Side-chain replacements in an antibody Fv modelled against a carrier domain

An arginine projects from a helix of the target, a carrier domain-containing protein from Roseobacteraceae, with leucines and a methionine beside it and acidic residues farther out. This charge amid nonpolar surface marks the site covered by the antibody Fv examined here. All structures are models, and every effect on binding is a prediction from evaluating them, not a measurement.

Target sequence: MADDVRDKVILIVQDTLRAESGRDDLLVAPEDSMDTVPEWDSLNFMRVFLSINEAFEITPDFDDAIHYTSVAKLTDFLREQVT

Starting Fv: VH: QVQLQQSGGGSVKPGGSLKLSCSASGFSVSTSWMSWVRQTPEKRLEWVASMYRQTYRFYPDTVKGRFTISRDTVKNIVYLQMSSLRSEDTAMYYCVREKNHDLYWGQGTTVTVSS VL: DVLLTQTPLSLPVSLGEQASISCRSSQSVLSDIFDGLIEWYLQKPGQSPKLLIYKMSERASGVPDRFSGSGSGTDFTLKISRVEAEDLGIYYCFQPLFTSATFGGGTKLEIK

This is the structural model for those sequences.
Amino acid sequence: MADDVRDKVILIVQDTLRAESGRDDLLVAPEDSMDTVPEWDSLNFMRVFLSINEAFEITPDFDDAIHYTSVAKLTDFLREQVT
Amino acid sequence: QVQLQQSGGGSVKPGGSLKLSCSASGFSVSTSWMSWVRQTPEKRLEWVASMYRQTYRFYPDTVKGRFTISRDTVKNIVYLQMSSLRSEDTAMYYCVREKNHDLYWGQGTTVTVSS
Amino acid sequence: DVLLTQTPLSLPVSLGEQASISCRSSQSVLSDIFDGLIEWYLQKPGQSPKLLIYKMSERASGVPDRFSGSGSGTDFTLKISRVEAEDLGIYYCFQPLFTSATFGGGTKLEIK
């Protein structure tokens, strides 16, 4: 339940970063962020931002960008959006 | 091996239309950031369209409403539909894939718009 | 839209000299998250552009250490410490962002 949003976030981030980096074995954990995953850099932030918004049917808004920098921040933000 | 093979250019009068094709191999266009970039006779590079995932399509104001990027994910082809063409649209058009902070370019297709 | 202004448009040099190319953006590229997204490309005659520098200062694979990028805010610089014949061509700065990817106007590096 509370983990459904987080699990979806992890999957999307992981799949996006794998596609962009070619690292098919890349794993993303609940504590991960742009600071802990080298492949999650500024360019790939944009890929993650767009992919998450598409999956959750949210119109992209760059005022929200700060919430998309870690699994934890993103999960908290999205829980507010889907409730 | 990543390859982008382009076709569909040519000469057309102002107000005309053309559709460019970009056949991709070695990767899927459905999971890639795909773009069209043109190089003018003056050697300026100009981005003219991008697409990403299912819903994202982006255009600069100079071509918005006249150009449409699309794809066929079964055939793995990216298209650029150009309409209401102007003389300033004359350029070499490149299909481009962006991955790992690098641009992978097709061979280019010439479009000439002249009266 | 972000506009990238390159200077100079033409840069004649002697082999072995240092070259410096400037790129100025019309506005900062989004908040702290996007600092330093500027890339530099070299287009040699008859070829497509090739990546030299990404994230403002990171050299792409196989790029010699005589190439360096730097900058802050809206002002970015590409330097070549000792120009070699293979360095000749047109240099472009590029901003890869999502809503308006833009190229600078180009700088032709040529022999005096």

Numbering is sequential along each chain. HC and LC mark the antibody's heavy and light chains, and unprefixed residues belong to the target. Initially, the arginine, R47, lies against HC W33 and HC Y52 and forms a salt bridge with HC E98. CDR-H2 follows the helix through L50, S51 and E54, while the light chain covers F45, M46 and F62. Each variant is compared with the parent, the best design up to that point.

1. HC R53S and HC N100Y are combined with LC P96S and LC F98I, and predicted binding is greatly reduced. In the parent, HC R53 of CDR-H2 hydrogen-bonds to S51 and pairs with E54, while LC F98 of CDR-L3 rests on M46 and F62. The other replaced residues only graze the target. Serine cannot supply arginine's reach or charge, but without a reliable model of the complex the cause stays open. The starting design remains the parent.

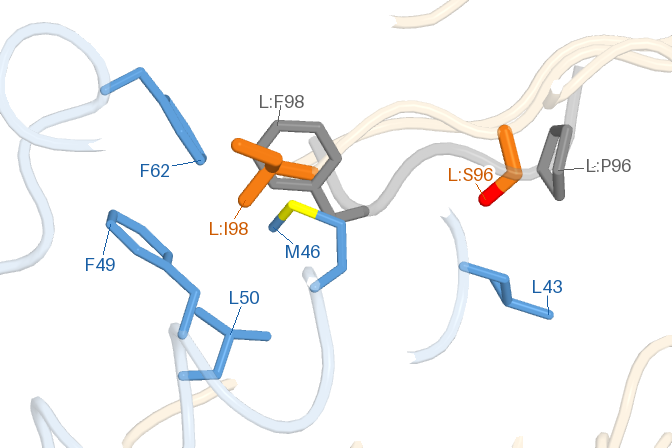
LC F98I and LC P96S, superposed on the parent's pose near L43, M46 and F62, with old side chains gray, new ones orange and target residues blue. The close-ups each come from a single predicted structure, whose polar contacts are dashed; the text counts only contacts that most of the models share.

2. HC E98A, HC K99Q and HC N100G in CDR-H3, with LC S31K in CDR-L1, are expected to enhance affinity. Alanine gives up the R47 salt bridge and packing on L43. However, where the loop formerly skimmed the target, HC Q99 now hydrogen-bonds to the A19 backbone and packs on E20, and HC G100 bonds to E20 through its backbone. LC L37 and LC P96 take up L43, while LC position 31 still has no steady contact. Glycine may let the loop settle closer, though no replacement is isolated. All four are carried forward.

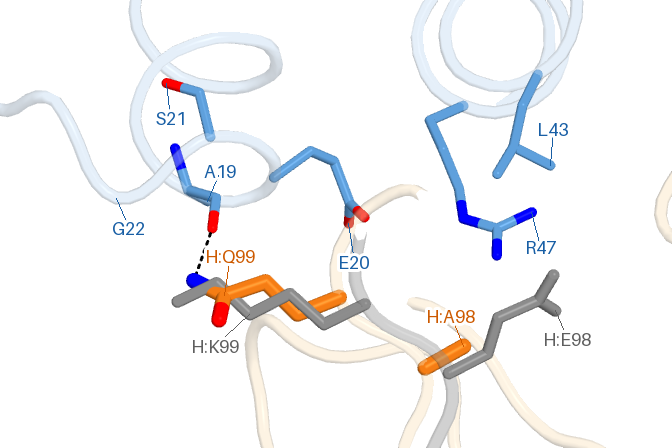
HC K99Q and HC E98A near A19, E20, L43 and R47.

3. With HC Y56F, HC G100R, HC H101E and LC F34H, predicted binding is sharply reduced. The pose shifts. HC R100 pairs with D41 in place of glycine's bonds to E20, and HC F56 lacks tyrosine's bonds to the L50 and E54 backbone. HC E101 leaves D41 and L43, plausibly repelled by the aspartate, and the more polar LC H34 leaves S42 and F45. The parent is retained.

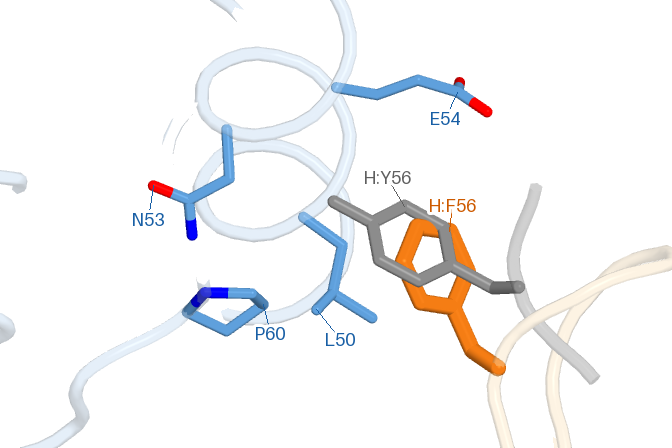
HC Y56F beside L50, E54 and P60.

4. Predicted binding is improved by HC W33E together with LC V29S, LC F98P and LC T99G. In CDR-H1, tryptophan's packing on R47 and L50 gives way to a glutamate that only brushes R47. In CDR-L3, LC P98 packs on M46 and L50, whereas the phenylalanine had no steady contact in this parent. LC positions 29 and 99 engage nothing steadily before or after. The HC G100 backbone gains a bond to R47, and LC F34 trades S42 for F62. The compact proline may suit the nonpolar helix face, but credit belongs to the set, which becomes the parent.

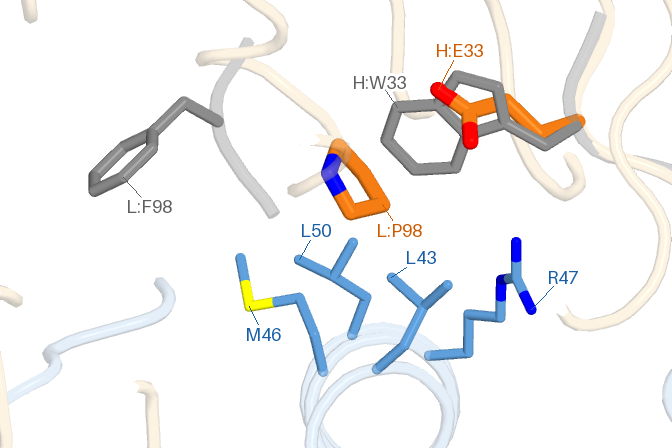
LC F98P and HC W33E near M46, R47 and L50, with the old binder superposed on the new pose.

5. The combination of HC T55V, HC H101R, LC L37M and LC L97F is expected to reduce affinity. Valine in CDR-H2 keeps the backbone bond and packing with E54 but has no hydroxyl for threonine's side-chain bond. HC R101 forms a salt bridge with D41 yet loses histidine's packing on L43. The light-chain replacements keep their partners, S42 and L43 at position 37 and M46 at 97. The losses may outweigh the new salt bridges, including that from HC E33 to R47, and the variant is set aside.

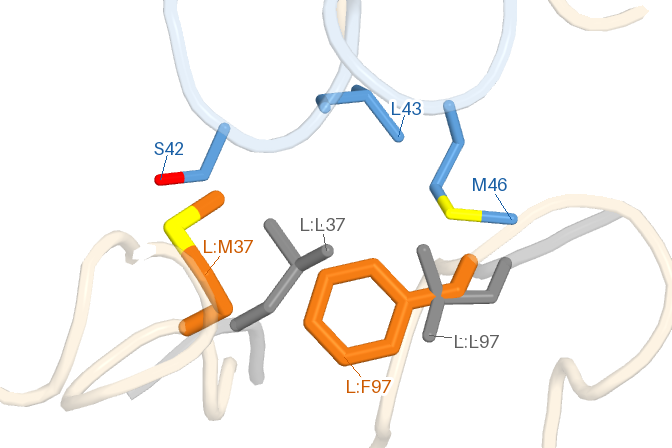
LC L37M and LC L97F against S42, L43 and M46.

6. For HC Y52W, HC Y56F, HC Q99R and LC L37W, predicted binding is strongly reduced, and no dependable pose emerges. The parent's HC Y52 packs on R47 and L50 and bonds to S51, HC Y56 lies on L50, E54 and P60, HC Q99 meets A19 and E20, and LC L37 covers S42 and L43. Three replacements add bulk at occupied positions, so crowding is a possible explanation. None is kept.

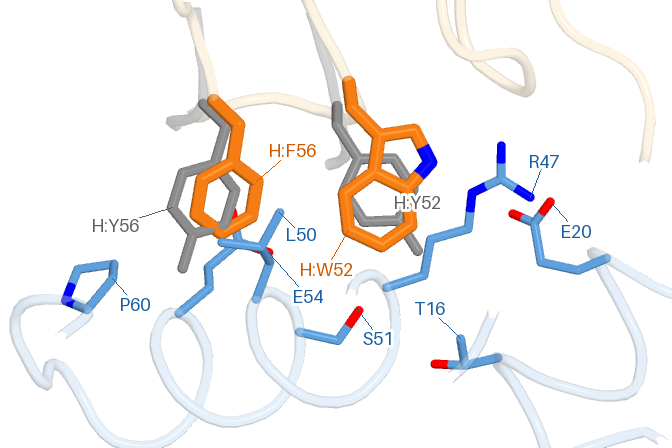
HC Y52W and HC Y56F near R47, L50, S51 and E54.

7. HC Y56N alone is expected to reduce affinity. Asparagine still touches L50 and hydrogen-bonds to E54, but it loses tyrosine's packing on E54 and P60 and its bonds to the target backbone. A new salt bridge between HC E33 and R47 does not make up the difference. This CDR-H2 position appears to need more than a short polar side chain, and tyrosine stays.

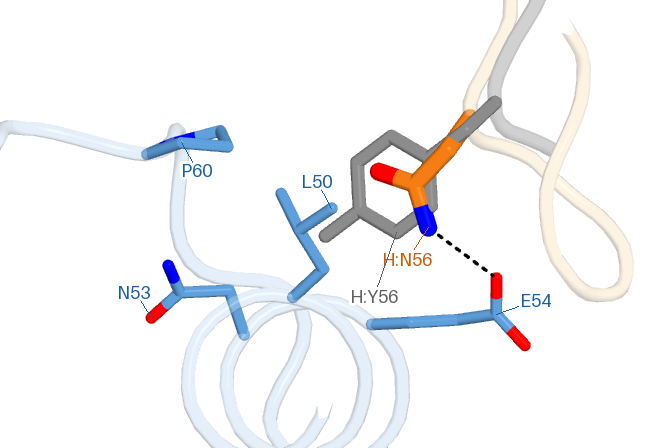
HC Y56N beside L50, E54 and P60.

8. HC Y52G, HC R53K, LC I33N and LC L97G leave predicted binding far below the parent's. No pose can be trusted, so only the former contacts are informative. The glycines remove side chains that covered R47, L50 and M46, and lysine replaces an arginine bonded to T16 and S51. In CDR-L1, polar asparagine replaces an isoleucine lying on M34 and F45. Lost nonpolar packing probably contributes, and the parent stands.

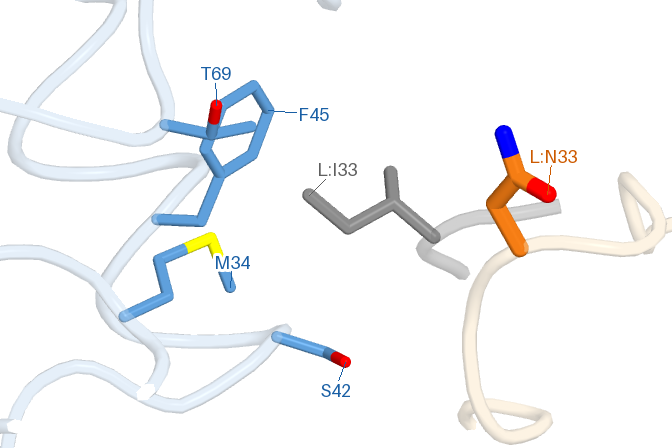
LC I33N, superposed on the parent's pose near M34, S42 and F45.

9. With HC Y56F by itself, predicted binding is essentially unchanged. Phenylalanine loses the hydrogen bonds to the L50 and E54 backbone but preserves packing on L50, E54 and P60. Set beside variant 7, this suggests that the ring matters more than the hydroxyl, and that the other replacements probably account for the declines in variants 3 and 6. The parent keeps its tyrosine.

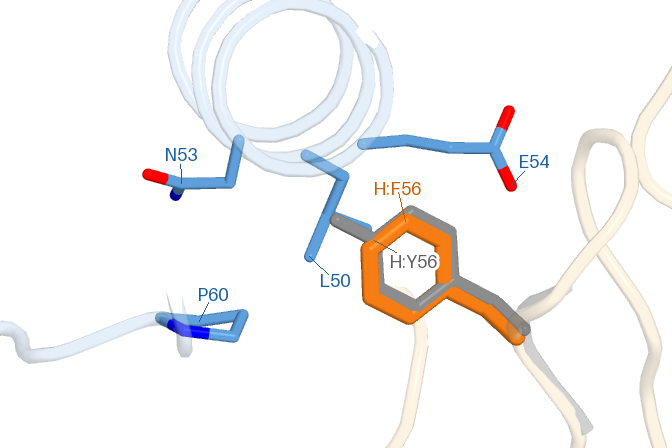
HC Y56F with L50, N53, E54 and P60.

10. Together, HC Y52F, HC R53S, LC I33A and LC L97M are expected to reduce affinity severely. The complex cannot be placed with confidence. The heavy-chain replacements remove the groups that bonded to S51 and T16, alanine offers M34 and F45 less surface than isoleucine, and a more flexible methionine replaces the leucine on M46. Any of these could contribute, and none is adopted.

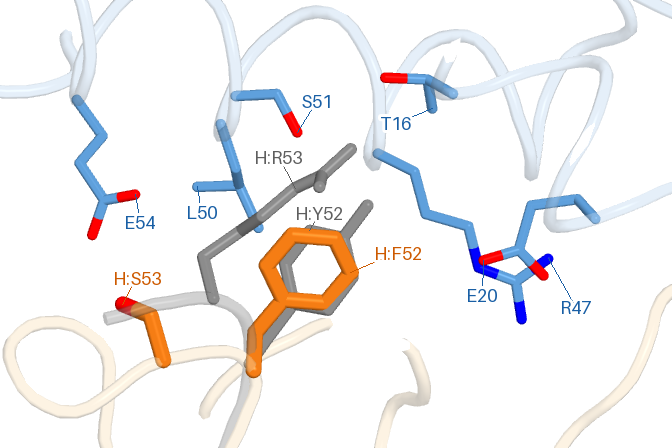
HC Y52F and HC R53S, superposed on the parent's pose near T16, R47 and S51.

11. HC S32Y, a single replacement in CDR-H1, is expected to enhance affinity. Serine makes no steady contact, whereas tyrosine packs on A19. The ring presumably extends the interface over the small, nonpolar alanine side chain. Although LC I33 and LC L37 lose their contacts with S42, the balance is favorable, and this variant becomes the parent.

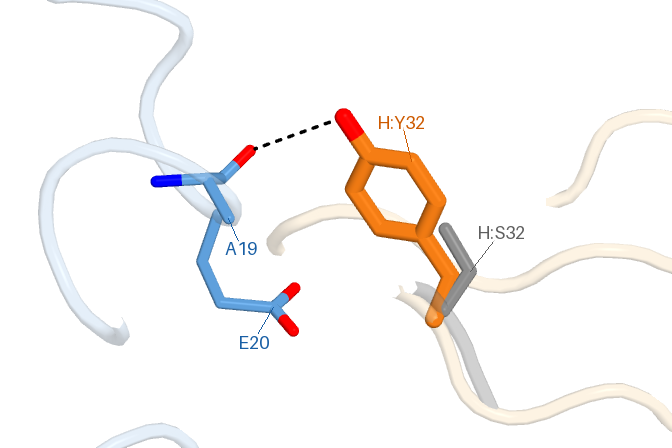
HC S32Y beside A19 and E20.

12. When HC Q54N, HC A98F, HC H101F and LC P98F are introduced, predicted binding is greatly reduced. No credible pose results. Asparagine shortens a side chain that packs on E54, and HC F101 cannot reproduce histidine's bond to D41. The other phenylalanines replace an alanine close to E20 and R47 and a proline resting on M46 and L50, where large rings may not fit this parent. The variant is discarded.

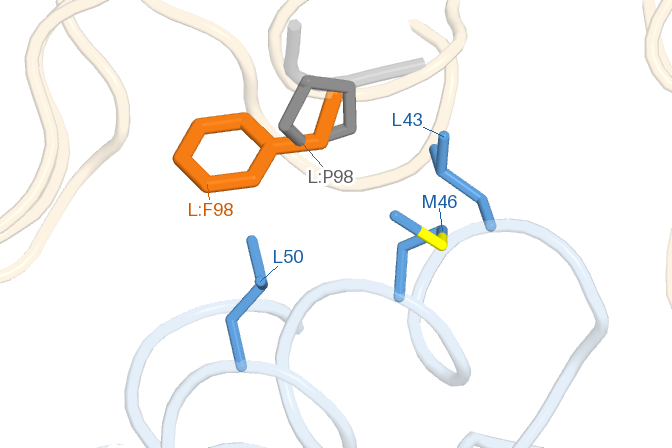
LC P98F near L43, M46 and L50.

13. A large fall in affinity is predicted for HC Y52P, HC Q54S, HC A98L and LC K31P. HC P52 keeps L50 but loses R47 and S51, and HC S54 packs on E54 without the former backbone bond. HC L98 barely reaches the target, like the alanine before it, and LC P31 loses the packing that lysine has by now acquired on F62. The bonds from HC R53 to S51 and HC Y56 to L50 also disappear, suggesting a wider disturbance of CDR-H2. The parent is retained.

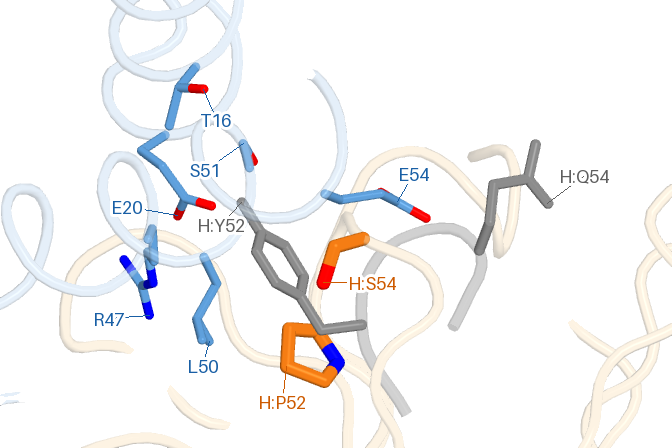
HC Y52P and HC Q54S near R47, L50, S51 and E54.

14. HC Y32F leaves predicted binding about the same. Phenylalanine packs on A19 as tyrosine does, which supports the inference that the ring supplies the benefit in variant 11 and the hydroxyl adds little. Tyrosine is kept.

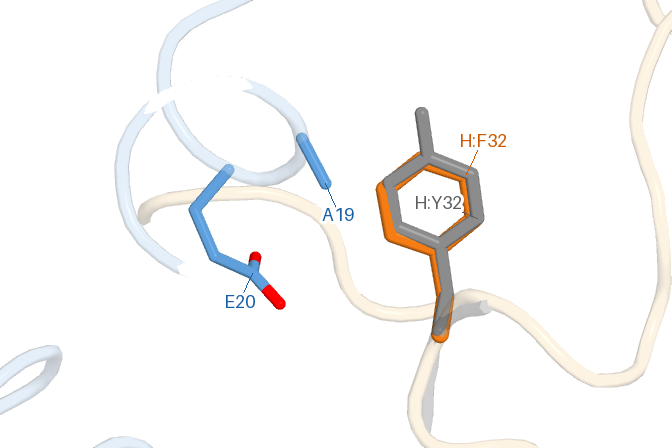
HC Y32F beside A19 and E20.

15. HC R53Q, HC Q99Y, HC H101F and LC L30K are expected to reduce affinity drastically. In the parent, the heavy-chain positions supply hydrogen bonds to T16 and S51, the A19 backbone, and D41, respectively, while LC L30 packs on F62. The variant alters all these polar groups and puts a charge beside an aromatic ring. Its pose is too uncertain to show which matters, and it is not pursued.

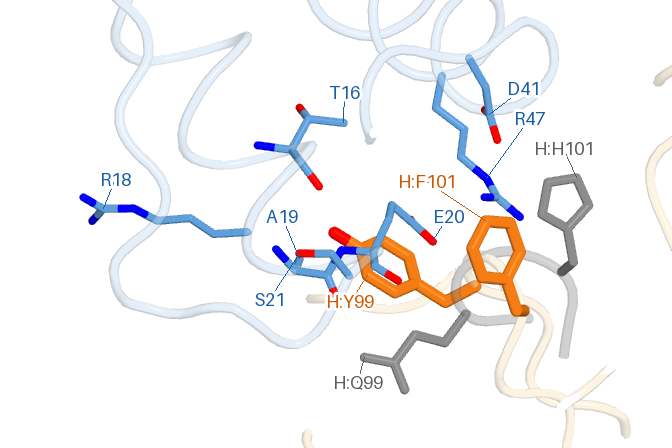
HC Q99Y and HC H101F, superposed on the parent's pose near A19, E20 and D41.

16. Predicted binding is little changed by HC T31I. Both side chains merely graze A19, so this CDR-H1 position seems too peripheral for added hydrophobicity to help. Threonine remains.

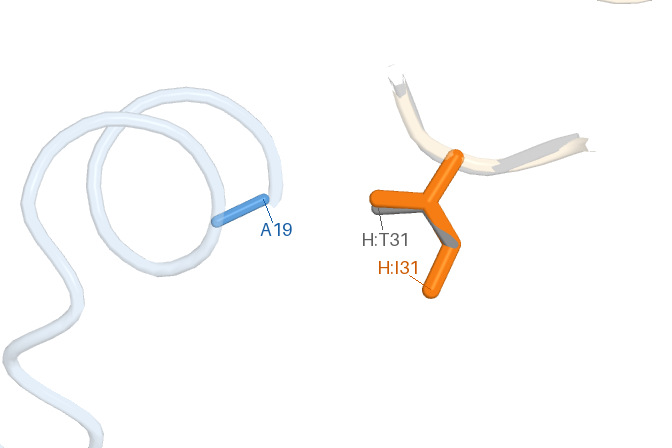
HC T31I near A19.

17. With HC Y32T, LC I33A, LC P96V and LC P98M, predicted binding is much reduced. HC T32 only skims A19, and LC A33 loses M34 and F45. LC V96 preserves contact with L43, but LC M98 leaves M46 and L50 for F62. LC L37 and LC L97 also lose their packing on L43 and M46, and HC G100 its bond to R47. Thinner coverage of the nonpolar surface is a likely explanation, and the parent stands.

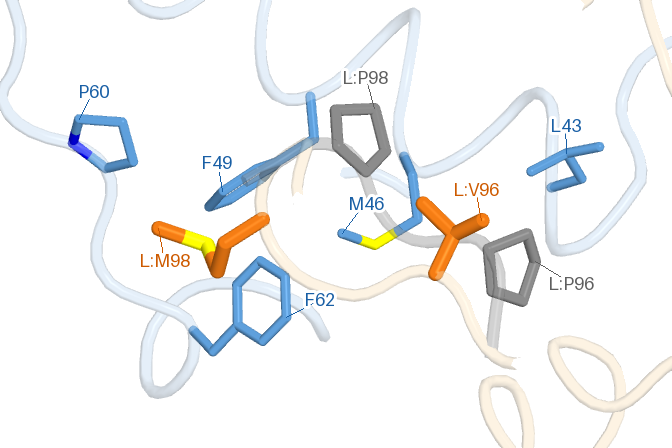
LC P98M and LC P96V near L43, M46 and F62, with the old binder superposed on the new pose.

The best design overall is variant 11, with a confidently modelled interface and predicted binding far better than at the start. It carries HC S32Y, W33E, E98A, K99Q and N100G, and LC V29S, S31K, F98P and T99G.

Final Fv: VH: QVQLQQSGGGSVKPGGSLKLSCSASGFSVSTYEMSWVRQTPEKRLEWVASMYRQTYRFYPDTVKGRFTISRDTVKNIVYLQMSSLRSEDTAMYYCVRAQGHDLYWGQGTTVTVSS VL: DVLLTQTPLSLPVSLGEQASISCRSSQSSLKDIFDGLIEWYLQKPGQSPKLLIYKMSERASGVPDRFSGSGSGTDFTLKISRVEAEDLGIYYCFQPLPGSATFGGGTKLEIK

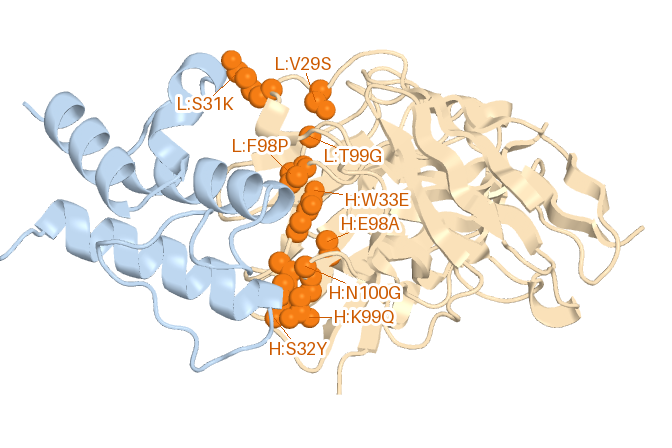
The final complex, with the target pale blue, the binder pale orange and side chains that differ from the start as orange spheres.

The predictions most clearly favor aromatic rings at HC 32, over A19, and HC 56, over L50, E54 and P60. Single replacements show that tyrosine and phenylalanine serve about equally at both.

The remaining preferences are less certain because they rest on combined replacements. Along the helix, the models favor HC Y52 against R47 and L50, with hydrogen bonds from HC Y52, HC R53 and HC T55 to T16, S51 and E54. In CDR-H3 they favor a small residue at HC 98, glutamine and glycine at HC 99 and 100 beside A19 and E20, and histidine at HC 101 between D41 and L43. The light chain is best modelled with nonpolar side chains at LC 30, 33, 34, 37 and 96 to 98, covering M34, L43, F45, M46, L50 and F62.

The predictions disfavor a short polar residue at HC 56, and combinations that strip this nonpolar cover, add bulk at filled positions or disturb HC Y52 and HC R53. A salt bridge to R47 appears to be neither required nor enough to offset lost packing.